Q: The target is an outer membrane protein beta-barrel domain-containing protein from a Gammaproteobacteria bacterium.

Target sequence: MKKLGWFIVLVLISSASMAVEKVRNLNTYLGGGVGVSKDVILDKFYNETVVSGKIFAGATYNTFSALEVSYAYLGSFANGNVKEHAVALNLVAFAPLTDAFRLIAKAGMYYYQLDVSGTKTNDNEITYGLGLKYNVDYHHAIRGEWERYKSLGGSDVDMYSVSYSLRFGNP

Starting binder: GPIPPEYRAGYLLFFLIIFFIVYYSDDDSPERRRRKRNYLEKLAKVLADDAEDNPENEEILKKALEYIAELKQ

A: All structures and binding effects discussed here are computed predictions, not laboratory measurements.

Q: In the first round, does S25L/R32D/V46N in the binder favor or disfavor binding?

A: It is predicted to disfavor binding, so it is dropped. Binder N46 gains a hydrogen bond to the backbone of target V116, and L25, like the serine, only grazes the target. R32D removes a salt bridge to target D156, and binder R35 loses its own to target E125. Weaker charge pairing may matter, but no single edit can be blamed.

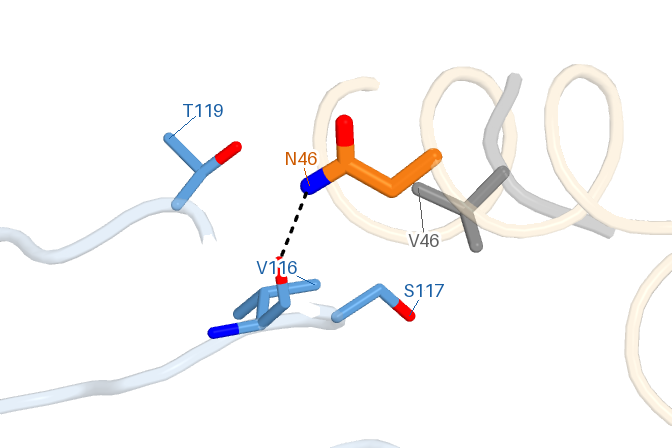
Binder edit V46N near target V116, S117 and T119, with the old side chain gray, the new one orange and target residues blue. These views use one predicted model apiece and draw its polar contacts as dashes; some don't hold up in repeat predictions, and the text doesn't count them.

Q: Does Y23I weaken the interaction?

A: No, the predicted interaction is essentially unaffected, and the starting design stays. Neither side chain at this spot in the binder's first helix keeps hold of the target, which probably explains the indifference.

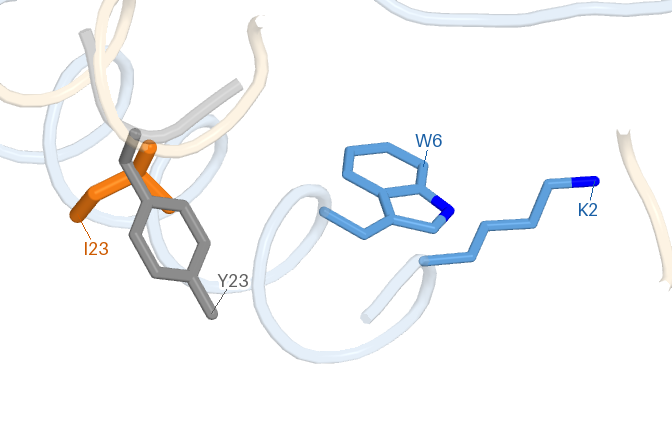
Y23I with target K2 and W6.

Q: Does the L40F variant lose affinity?

A: Yes, predicted affinity is lost, and leucine stays. In the binder's second helix, L40 rests against target I41 and F45, while phenylalanine reaches only I41. Binder A64 also loses target F45, suggesting that the larger ring disturbs the fit around this hydrophobic patch.

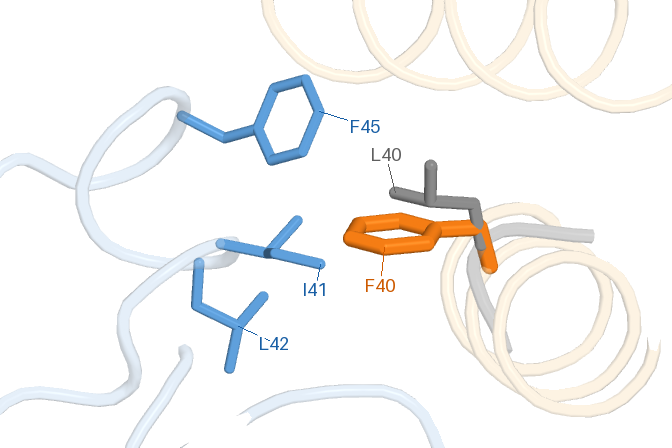
L40F with target I41, L42 and F45.

Q: Is L13I/I17E/V46S likely to make the binder stickier?

A: No, it is predicted to be less sticky and is set aside. Binder L13 spans target S65, L91 and A93, whereas isoleucine keeps only A93. Binder E17 hydrogen-bonds to the backbone of target A107, and S46 to target S117. However, E17 puts a charge on a largely hydrophobic face of the target's strands, a plausible cost, though the edits are not separated.

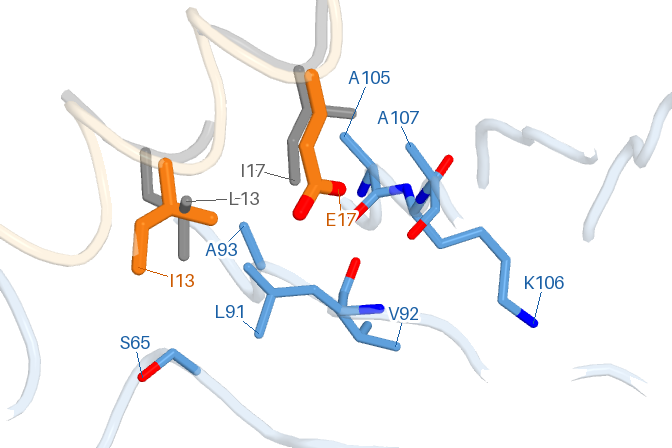
I17E and L13I with target S65, L91, A93 and A105 to A107.

Q: Does Y11K/Y39D/Y67F strengthen or weaken the complex?

A: It weakens the predicted complex greatly and is discarded. The binder has no reliable placement, so only the old contacts offer clues. Its Y11 lay against target A95 and P96, its Y67 against target K44 and F45, and its Y39 against target I41, L42 and L114, with a hydrogen bond to target D39. Replacing two of these rings with charges may undermine both patches at once.

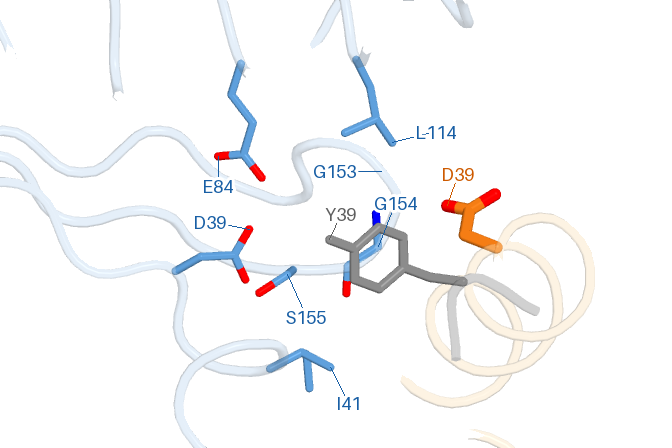
Y39D with target residues including D39, I41, E84 and L114.

Q: How does Y11P alone change affinity?

A: It lowers predicted affinity, again leaving the binding position uncertain, and is not kept. Proline cannot reproduce the tyrosine's hydrogen bond to the backbone of target P96. It also lacks a backbone amide hydrogen, so it may distort the binder's first helix.

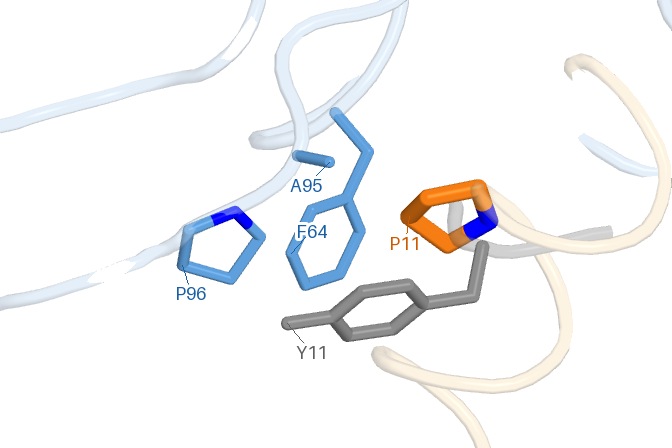
Y11P with target F64, A95 and P96.

Q: Does G10A/K42E favor or disfavor binding?

A: Neither, by prediction, so the starting design remains. Binder A10 adds a methyl group against target F64, while E42 gives up the lysine's hydrogen bond to target T121 and most of its contact with target V116. The effects could cancel, or both could be small.

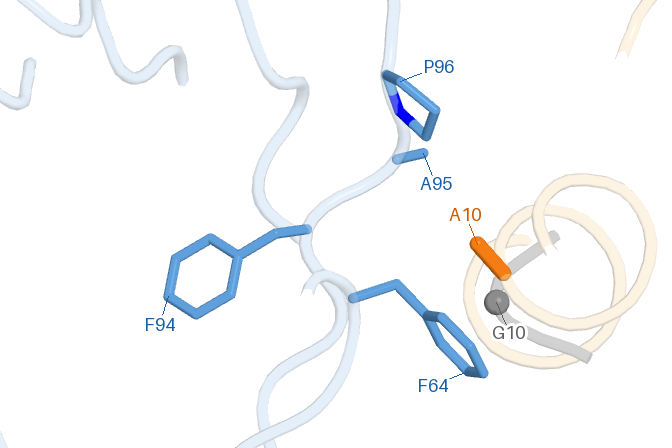
G10A with target F64, F94, A95 and P96.

Q: Does R32N/E56A weaken the interaction?

A: No, the modelled interaction is about the same, and neither edit is adopted. Binder position 56, in the third helix, stays clear of the target. Binder N32 loses the salt bridge to target D156 but also escapes the like charge of target K150. That bridge therefore looks dispensable, and its loss alone probably does not explain the first round.

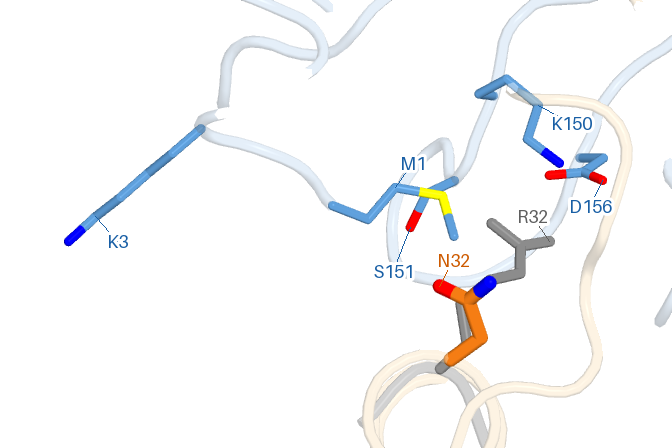
R32N with target residues including K150, S151 and D156.

Q: Does the Y11L variant lose affinity?

A: No, predicted affinity is preserved, though tyrosine stays. Binder L11 only brushes target A95 and makes no hydrogen bond to target P96. That bond thus seems optional, and the earlier proline may have cost more through its effect on the helix.

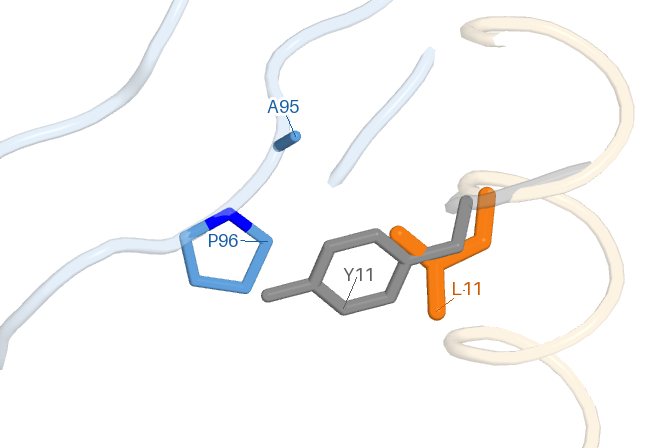
Y11L with target A95 and P96.

Q: Is R35K likely to make the binder stickier?

A: Yes, it is predicted to be stickier and becomes the best design so far. In the binder's second helix, arginine paired with target E125 and hydrogen-bonded to target S151. Lysine forms salt bridges with both target D123 and E125, and binder R32 and K36 settle against target G154. Its compact charged tip appears to suit the space between the acids.

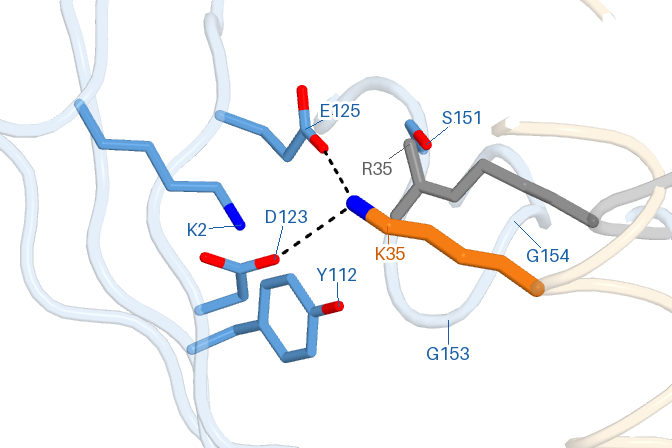
R35K with target residues including D123, E125, S151 and G154.

Q: Building on that, does A9M/A64G strengthen or weaken the complex?

A: It weakens the computed complex, so R35K alone carries on. Binder M9 meets target F64 just as alanine did. Binder G64 nearly loses target F45, and K35 loses target D123. Glycine removes a hydrophobic contact and can loosen a helix, making it a plausible but unproven cause.

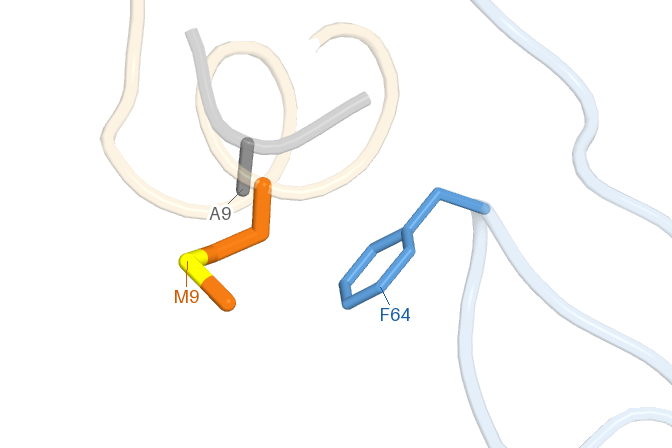
A9M with target F64.

Q: How does Y11I change affinity?

A: It lowers predicted affinity and is left behind. Binder I11 no longer engages target A95 or P96, and binder F14 loses target I104. Leucine was tolerated with little contact, so lost contact is an incomplete explanation. Isoleucine branches close to the backbone and may sit less comfortably in this helix.

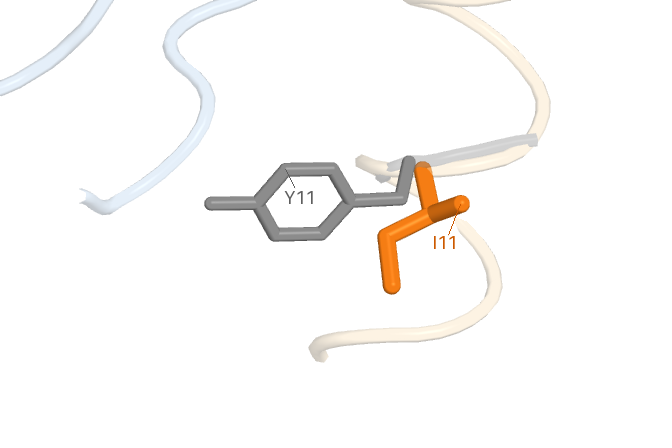
Y11I, with the old binder laid onto the new pose and no target residue close enough to draw.

Q: Does A9G/I60R favor or disfavor binding?

A: It is predicted to favor binding, and both edits join the best design so far. In the binder's third helix, R60 keeps isoleucine's contacts with target F45 and Y46 and adds a hydrogen bond to the F45 backbone. Arginine's long stem can lie along rings while its tip reaches a carbonyl. Binder G9 mostly withdraws from target F64. The arginine offers the clearer explanation, but neither edit is tested alone.

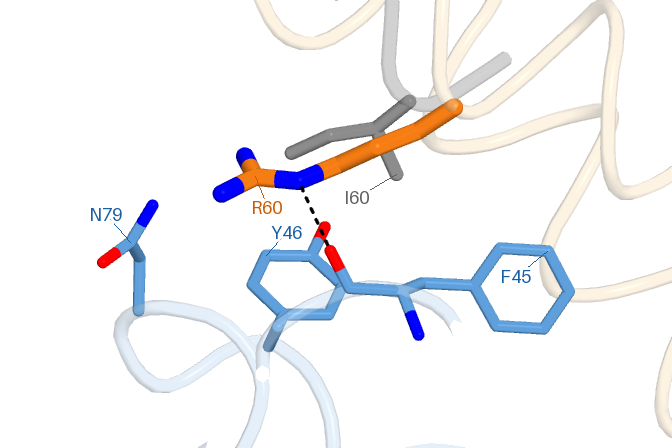
I60R with target F45, Y46 and N79.

Q: Does Y23D weaken the interaction?

A: No, the prediction hardly moves, and tyrosine stays. Binder Y23 now leans on target M1 and L4, and aspartate lets go of both. As with isoleucine earlier, this position seems to contribute little.

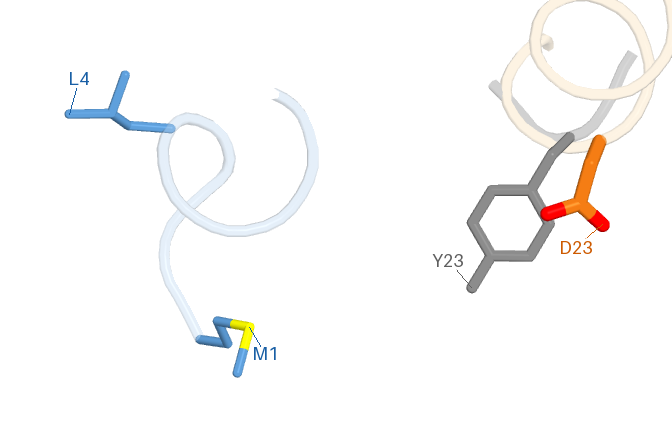
Y23D with target M1 and L4.

Q: Does the L43W/L47D/R60W variant lose affinity?

A: Yes, the predicted loss is large, and all three edits are dropped. Binder W43 keeps target L42 and trades F45 for A78 and V82. Binder W60 stays on target F45 and Y46 but lacks the backbone hydrogen bond, while D47 replaces a leucine near target Y46 with an unpartnered charge. Binder K35 also loses target D123. Crowding and the new charge could both contribute.

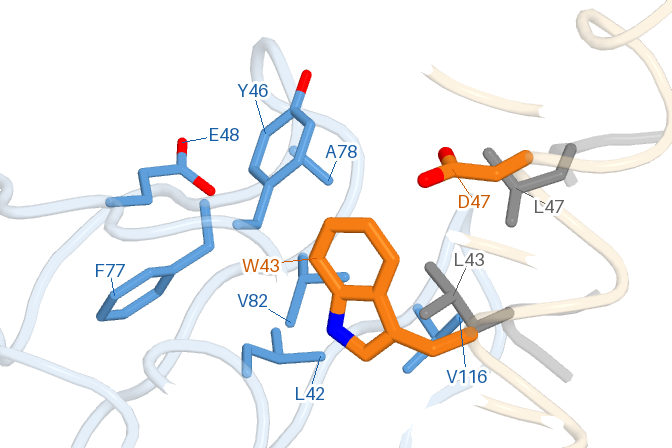
L43W and L47D with target residues including L42, Y46, A78 and V82.

Q: Is Y24H/Y39F/A64V likely to make the binder stickier?

A: Yes, it is modelled as stickier, and all three edits enter the best design so far. Binder F39 gives up hydrogen bonds to target D39 and E84 but stays among target I41, L42, V82, L114 and V116, a hydrophobic pocket that plausibly suits a plain ring. Binder V64 offers target F45 more nonpolar surface than alanine. Binder H24 keeps target I126 while losing backbone hydrogen bonds to target M1 and G5. The gain cannot be assigned to one edit.

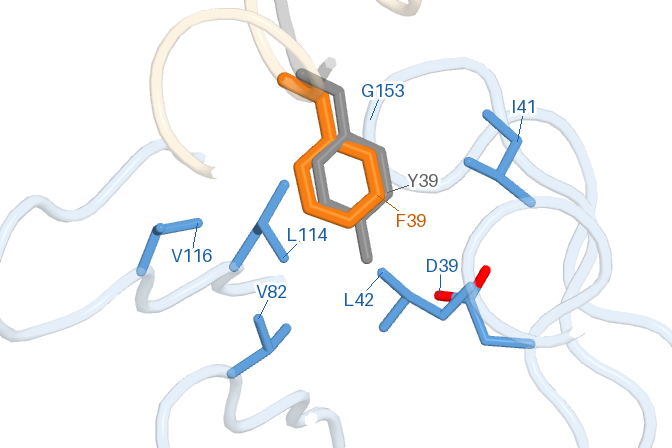
Y39F with target residues including I41, L42, V82, L114 and V116.

Q: Does E6P/R32Y/V46M strengthen or weaken the complex?

A: It weakens the predicted complex and is not retained. Binder P6 loses the glutamate's faint contacts around target F64. Binder Y32 replaces the salt bridge to target D156 with a hydrogen bond and loses target G154, while M46 adds target V116 to its contact with target N81. Since asparagine was tolerated at binder position 32, these contacts do not clearly explain the decline.

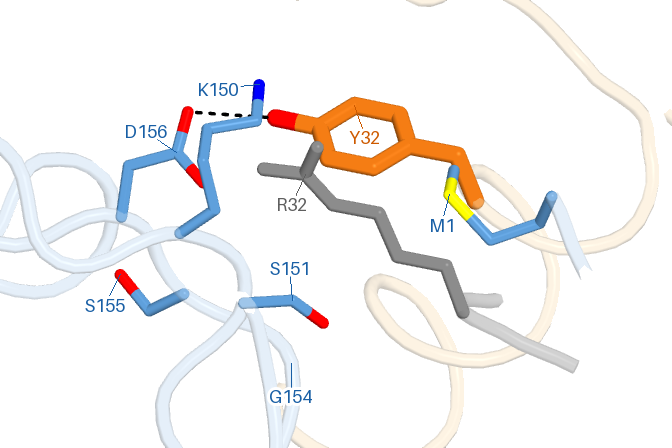
R32Y with target residues including K150, G154 and D156.

Q: Which design is best overall?

A: The one carrying A9G/Y24H/R35K/Y39F/I60R/A64V. It is predicted to bind far better than the start, with a confidently modelled interface.

Final binder: GPIPPEYRGGYLLFFLIIFFIVYHSDDDSPERRRKKRNFLEKLAKVLADDAEDNPENEERLKKVLEYIAELKQ

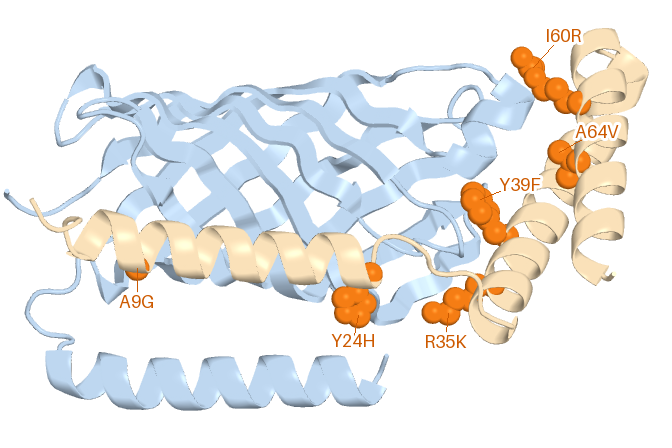
The final complex, with the target pale blue, the binder pale orange and side chains that differ from the start as orange spheres.

Q: What does this target want from a binder?

A: The predictions favor a hydrophobic first helix, with binder L13, F14, I17, I18, F20 and I21 covering the strands around target A93, A105, Y128 and L130. Tyrosine or leucine suits binder position 11, beside target A95 and P96, while position 23 is permissive.

In the second helix, they favor lysine at 35 for target D123 and E125, the clearest single-edit gain, and leucine at 40 against target I41 and F45. The best combination also puts binder F39 in the pocket by target L42 and L114, with R60 and V64 on the third helix meeting target F45 and Y46.

The predictions argue against proline or isoleucine at binder position 11 and phenylalanine at 40. With less certainty, because these came in groups, they discourage acids at 17, 39 and 47, tryptophans at 43 and 60, and glycine at 64.